# Side-chain choices for a minibinder against an EfeO-type cupredoxin-like protein

How does a small helical protein hold on to a surface that mixes oily side chains with positively charged arginines? Nonpolar groups favor being covered, while charged ones need a partner in return for any water they give up. That is the problem posed by our target, an EfeO-type cupredoxin-like domain-containing protein from Alphaproteobacteria.

Here is the target: MRLFLPLAALLLAAPAPAQREPEWRAASEYDVLLRAWAYEPRLIRLPAGEPVRLRFVNNSRATMAFTAPRFFRAARLRERDRDVAARGGFRLAPGERRSVLLVPAAGRYDALSSNLVHRALGMRAEIRVE

And here is our starting minibinder, 88 residues long: GEEAKKEYRKLIPEYKAEVKALSEEADKVEAEIEAILAELAAAPKPGLTEEENLEGDKELTQKADYHVQLQEQKEIYEYAVEILEALL

Backbone model:
Amino acid sequence: MRLFLPLAALLLAAPAPAQREPEWRAASEYDVLLRAWAYEPRLIRLPAGEPVRLRFVNNSRATMAFTAPRFFRAARLRERDRDVAARGGFRLAPGERRSVLLVPAAGRYDALSSNLVHRALGMRAEIRVE
Amino acid sequence: GEEAKKEYRKLIPEYKAEVKALSEEADKVEAEIEAILAELAAAPKPGLTEEENLEGDKELTQKADYHVQLQEQKEIYEYAVEILEALL
Repeated sequence: MRLFLPLAALLLAAPAPAQREPEWRAASEYDVLLRAWAYEPRLIRLPAGEPVRLRFVNNSRATMAFTAPRFFRAARLRERDRDVAARGGFRLAPGERRSVLLVPAAGRYDALSSNLVHRALGMRAEIRVE
Repeated sequence: GEEAKKEYRKLIPEYKAEVKALSEEADKVEAEIEAILAELAAAPKPGLTEEENLEGDKELTQKADYHVQLQEQKEIYEYAVEILEALL
């Protein structure tokens, strides 16, 4: 915490919005389940350039990480979700839920748990934005 | 402006030094995790799944969580450097 100046860094890291927020109420919903020791689905298909709502649910007894820095940093995130780009992802406590609203950029991205034990057990996904 | 850019130029090397320190500590912890994983793989406890063996090792669990925290902090500084450099 003390090594990170979160407010100043977030303000510097946040790109100036070039235009109005996308119509988030129109976002298509996609679910991502975090379980021991997997993301489901393992292949997350998203439409390029269209607003989406990614709904994450940790249905396990352990804290789980969803980490995809290139994906989150290429996307246009809803303003209150911008911390996800700075962190490259997030952690969810047991039973925790989180929604992230974004407009994904075309490409293929890896989502790998930053927890090396979970990764060794196969906790990974691919994100394809087309 | 130019005054903000002078501050960015001062922050960039400081943040890069933090990235280096965090990377070095993360590498050390990763090596410790890999060693524990290798020990558990070489001597699995009978009657337990791989998952049960890994979950039950408290040192492994603690080091893996610490490594996650180191990586998160490193990512924050790396992203800040990227943004500061783009603003110059």

Every structure and binding outcome I describe is computed, not measured. Each variant is made from, and compared with, the best design so far, which I call the working design.

Variant 1. We begin on the binder's third helix with H67I, V68H and Y79M. H67 rests on target L116, V68 on target R91, S114 and N115, and Y79 on target R73, A85 and A86. With these changes in place, the binder is predicted to bind worse. No reliable pose emerges, and although disturbed packing is a plausible cause, I cannot single out one change.

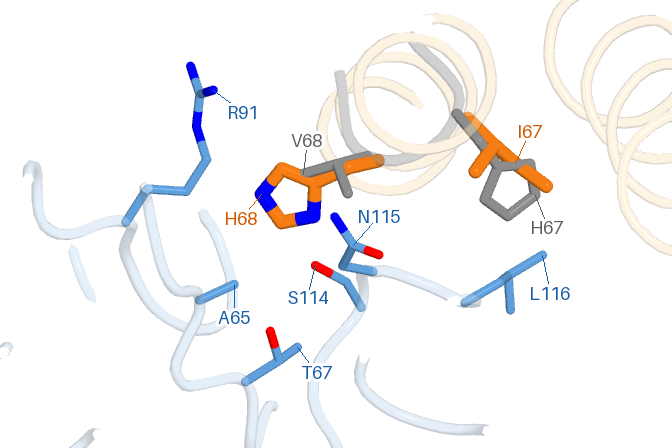
V68H and H67I are overlaid on the earlier pose near target R91, S114, N115 and L116, with old side chains gray, new ones orange and target residues blue. These views use one predicted model apiece and draw its polar contacts as dashes; the text follows the consensus of the predictions, so the two can differ.

Variant 2. D65W, on the same helix, replaces an aspartate that forms a salt bridge with target R91. With it applied, modelled binding is reduced. The tryptophan's placement is uncertain, but a bulky neutral ring presumably makes a poor substitute for that charge pair.

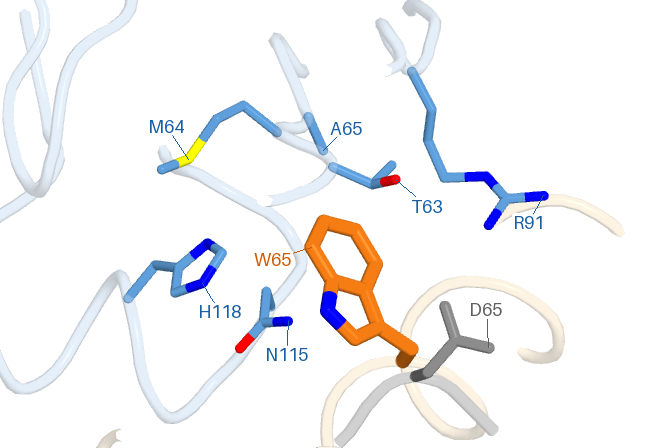
D65W is overlaid on the earlier pose near target R91, N115 and H118.

Variant 3. On the first helix, E30L replaces a glutamate lying against target L116. My expectation from the modelling is that this weakens binding. Pairing two leucines sounds sensible, and without a dependable pose the contacts offer no explanation.

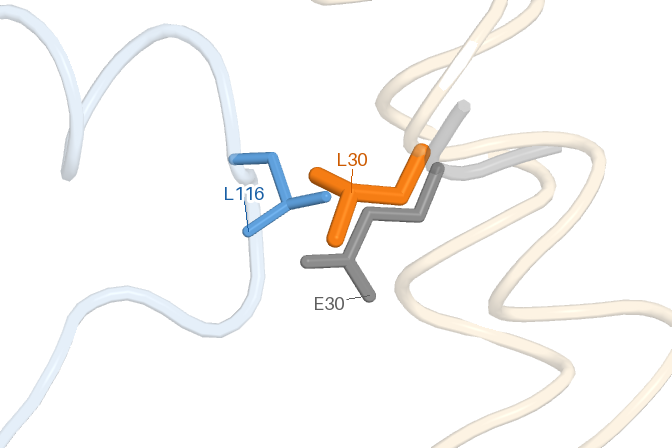
E30L is shown beside target L116.

Variant 4. L60F puts an aromatic ring on the third helix, where leucine meets target V117. Carrying it, the binder is impaired in predicted binding. The bound arrangement is unresolved, so I can only suggest that the ring fits less easily than leucine.

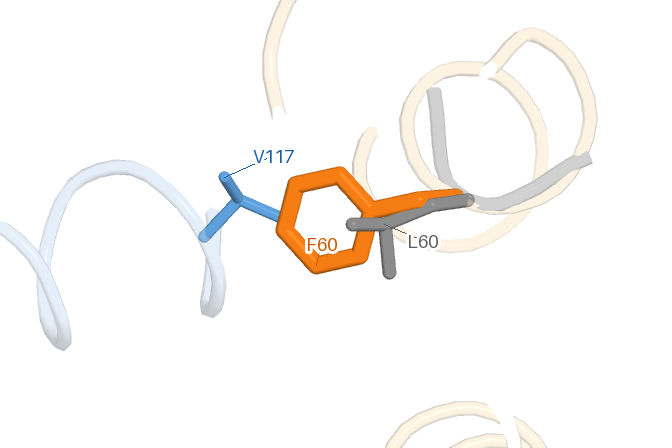
L60F is superimposed on the earlier pose beside target V117.

Variant 5. Now take H67M, Q73F and I76N, all on the third helix. H67 contacts target L116, Q73 grazes target F4, and I76 leans on target R87. Against the working design, this trio is expected to lose on binding. There is no trustworthy pose; losing nonpolar contact at position 76 may matter, but the effects cannot be separated.

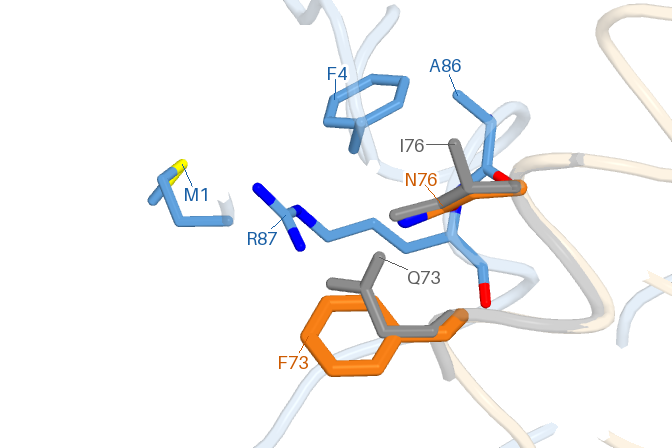
I76N and Q73F are overlaid on the earlier pose near target M1, F4, A86 and R87.

Variant 6. L54F and E55N on the second helix come with I76V on the third. L54 touches target V117 and L121, E55 touches target W37, and I76 touches target R87. Computed binding resembles that of the working design. The new contacts are uncertain, and the changes could be individually neutral or cancel out. We keep the starting sequence.

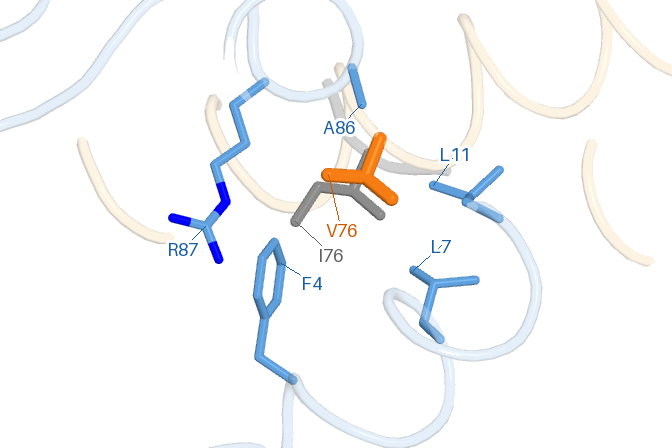
I76V is shown with target F4, L7, L11, A86 and R87.

Variant 7. Y8K, E50D and A64Y place one change on each helix. Y8 brushes target L12, E50 sits against target L121, and A64 just reaches target N115 and V117. With all three in place, the binder is modelled as binding worse. No pose is convincing. Tyrosine might crowd the space that alanine occupies, though either companion could be responsible.

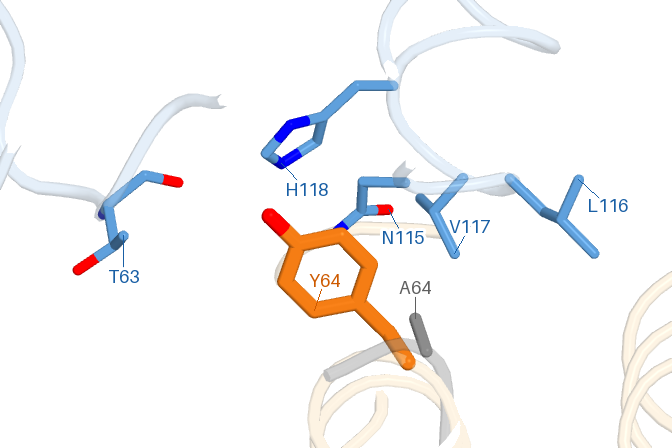
A64Y is superimposed on the earlier pose near target N115, L116 and V117.

Variant 8. E55T changes the second-helix glutamate that lies against target W37. With it applied, predicted binding is greatly enhanced, and this becomes the working design. Threonine keeps the tryptophan contact, while binder L54 loses its contact with target V117. Perhaps a compact, uncharged, branched side chain is easier to bury beside the ring. Removing the charge may not be the whole story, since asparagine here, admittedly alongside other changes, brings no gain.

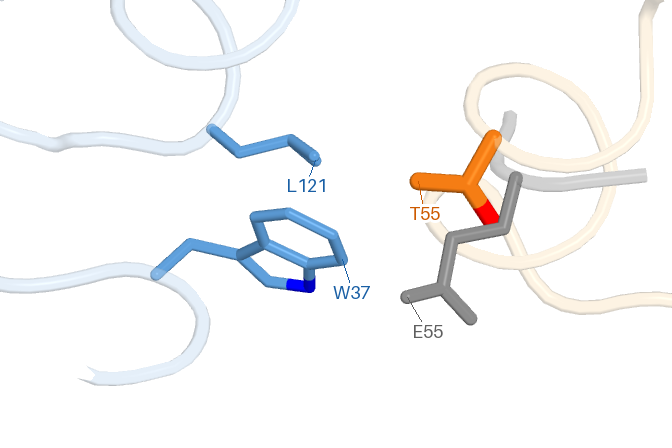
E55T is shown with target W37 and L121.

Variant 9. One helical turn away, E51F replaces a glutamate that both rests on target W37 and hydrogen-bonds to it. My reading of the prediction is that this weakens binding sharply. The variant cannot be placed with confidence. Phenylalanine cannot supply that hydrogen bond, which suggests that the tryptophan needs a polar partner as well as cover.

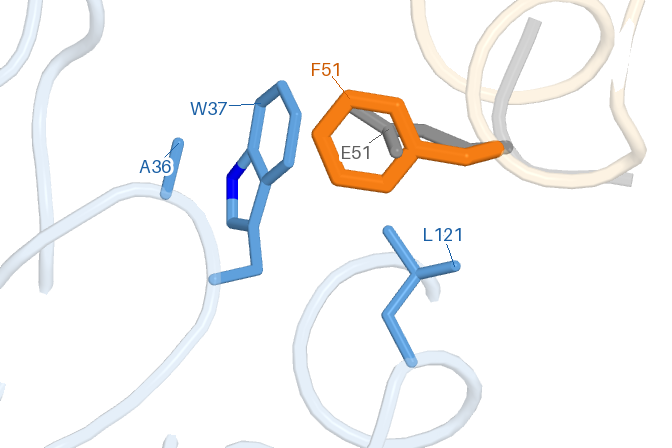
E51F is shown with target A36, W37 and L121.

Variant 10. L37M alters a leucine on the binder's first helix that has no consistent target contact. Carrying it, the binder is much improved in computed binding, so we take it forward along with T55. The methionine only grazes target A120, but the pose shifts, and binder Y77 loses a contact with target P6. A flexible side chain may let the helices settle more favorably, although so light a touch does not explain so large a gain.

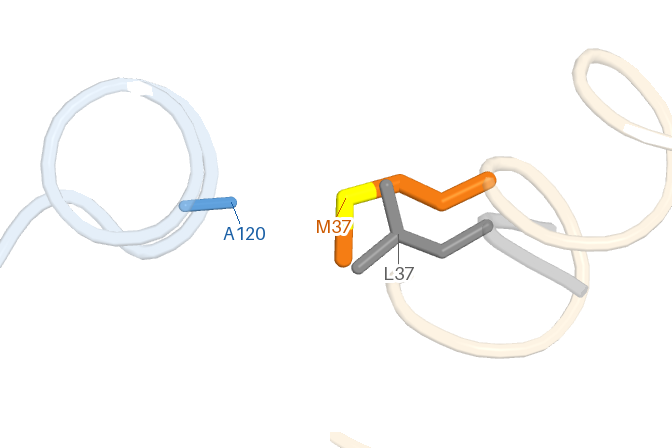
L37M is shown beside target A120.

Variant 11. E72D shortens a third-helix glutamate that lies along target R87 and forms a salt bridge with it. Against the working design, it is predicted to lose heavily on binding. The aspartate pairs with target R91 instead, binder D65 loses its own bridge to that arginine, and binder E75 leaves target P69. The charge is the same, so reach is probably what matters.

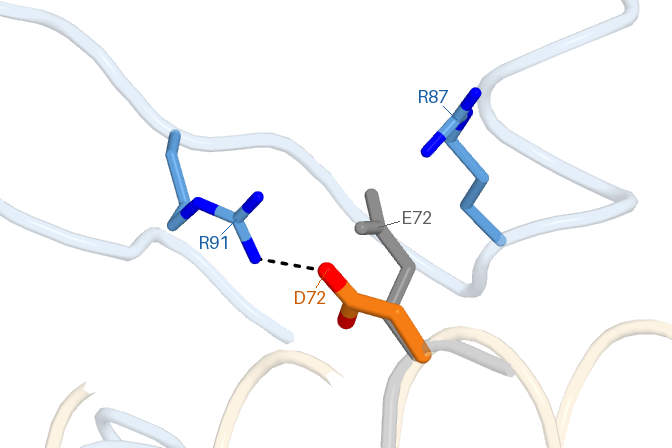
E72D is shown with target R87 and R91.

Variant 12. Near the end of the third helix, I83V trims an isoleucine that contacts target L10. Modelled binding is about level with that of the working design, which stays as it is. Valine finds no regular partner, so that contact seems to contribute little.

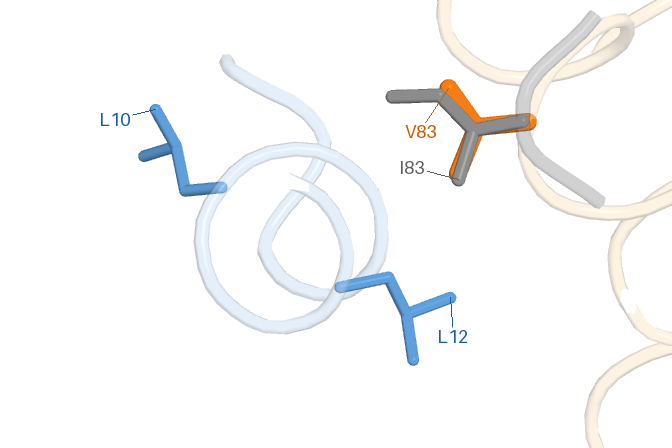
I83V is shown with target L10 and L12.

Variant 13. Here E18D on the first helix joins A64F and E72K on the third. E18 skims target M1 and R2, A64 skims target N115 and V117, and E72 has its packing and salt bridge with target R87. With these in place, the binder is expected to bind far worse. We have no reliable pose. Lysine facing arginine is an obvious suspect, but the ring at position 64 or the change at 18 may share the blame.

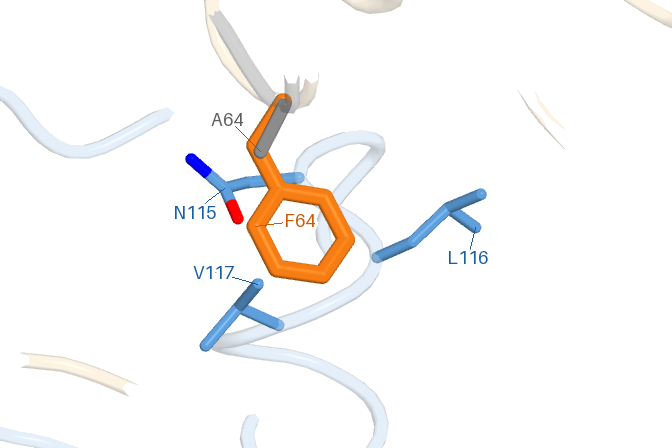
A64F is overlaid on the earlier pose near target N115, L116 and V117.

Variant 14. D65Q exchanges the aspartate bridging to target R91 for a neutral amide. With it applied, computed binding is reduced. Glutamine merely brushes target N115, and binder I83 loses touch with target L10. As with tryptophan at this position, the likely cost is removing an acidic partner from the arginine without providing another.

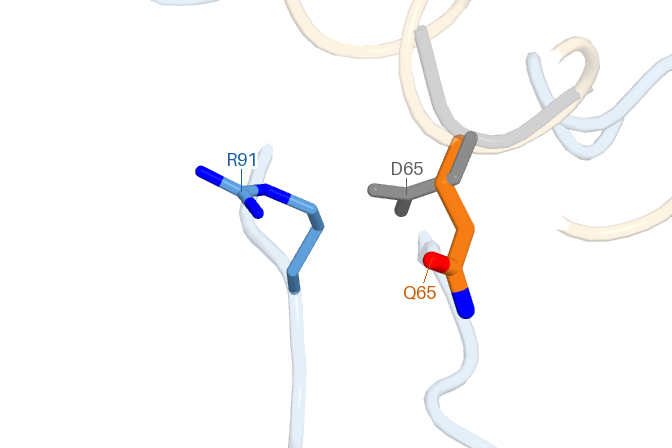
D65Q is shown beside target R91.

Variant 15. Consider Q69D, E75N and I83N along the third helix. Q69 lightly touches target R91, and I83 rests on target L10. E75 contacts target P69 and R87, and makes both a salt bridge and a backbone hydrogen bond with target R73. My expectation from the modelling is that this set strengthens binding, and all three enter the working design. D69 now bridges to target R91, while binder D65 gives up that role. N75 loses the salt bridge but keeps the backbone bond to target R73, and it adds a hydrogen bond to the backbone of target R87 while still resting on that residue. N83 grazes target L12 and A13, and binder Q73 and I76 gain contacts with target L3 and L5, respectively. The new polar pairings may have better geometry, but no single change can claim the credit.

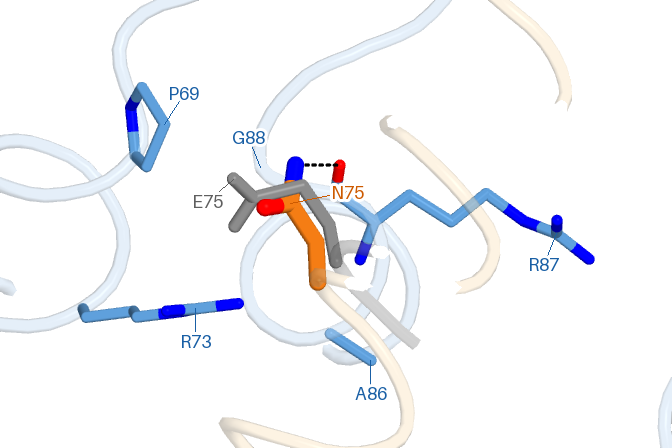
E75N is shown with target P69, R73, A86, R87 and G88.

Variant 16. E78F replaces a third-helix glutamate that has no persistent target contact. Carrying it, the binder is essentially unchanged in predicted binding, and we keep the glutamate. The ring finds no steady partner either. Elsewhere, binder I76 gains target A9 and A13, and binder A80 gains target L12, while binder N75 loses its backbone bond to target R73 and binder Y79 loses target A86. These shifts may roughly cancel.

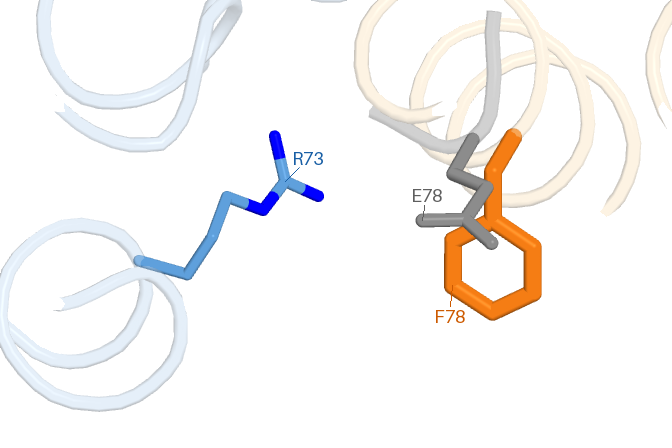
E78F is shown with target R73.

The best design overall is therefore variant 15, which carries L37M, E55T, Q69D, E75N and I83N. It is predicted to bind far better than the start, with a confidently modelled interface.

Here is its sequence: GEEAKKEYRKLIPEYKAEVKALSEEADKVEAEIEAIMAELAAAPKPGLTEEENLTGDKELTQKADYHVDLQEQKNIYEYAVENLEALL

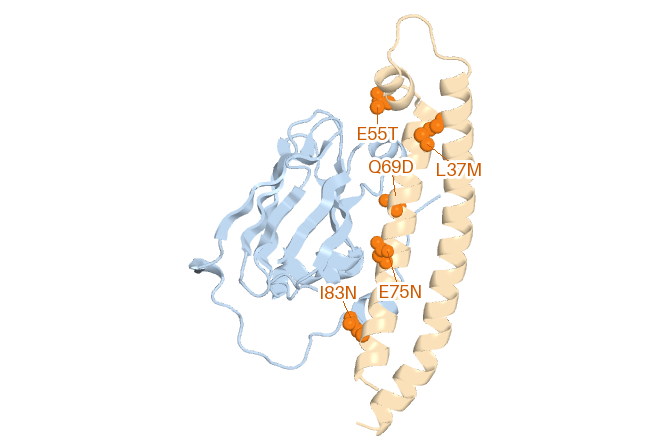
The whole final complex shows the target in pale blue and the binder in pale orange, with side chains that differ from the start as orange spheres.

So what does this target want? Around its W37, the predictions favor threonine at binder position 55 and a hydrogen-bonding glutamate at 51. Its nonpolar patch of L116, V117 and L121 is covered by binder E30, I33, M37, E51, L54, L60 and H67. Methionine is strongly preferred to leucine at binder position 37, and in the final model it rests on target V117.

Facing the target's arginines, the predictions favor acids with suitable reach. That means a full-length glutamate at 72, which bridges to target R87 and R91 in the final model, and a further partner for R91, supplied by aspartate at 65 or 69. Binder V68, Q73, N75, I76 and Y79 add packing and hydrogen bonds involving the backbone, though none is tested alone, while positions 78 and 83 appear more tolerant.

The predictions argue against shortening binder E72, neutralizing D65 without a replacement acid, putting leucine at 30, or placing phenylalanine at 51 or 60. Large rings at 64 are also suspect, though they appear only in combinations. On this surface, the modelling favors well-placed polar partners and modestly sized packing residues over added hydrophobic bulk.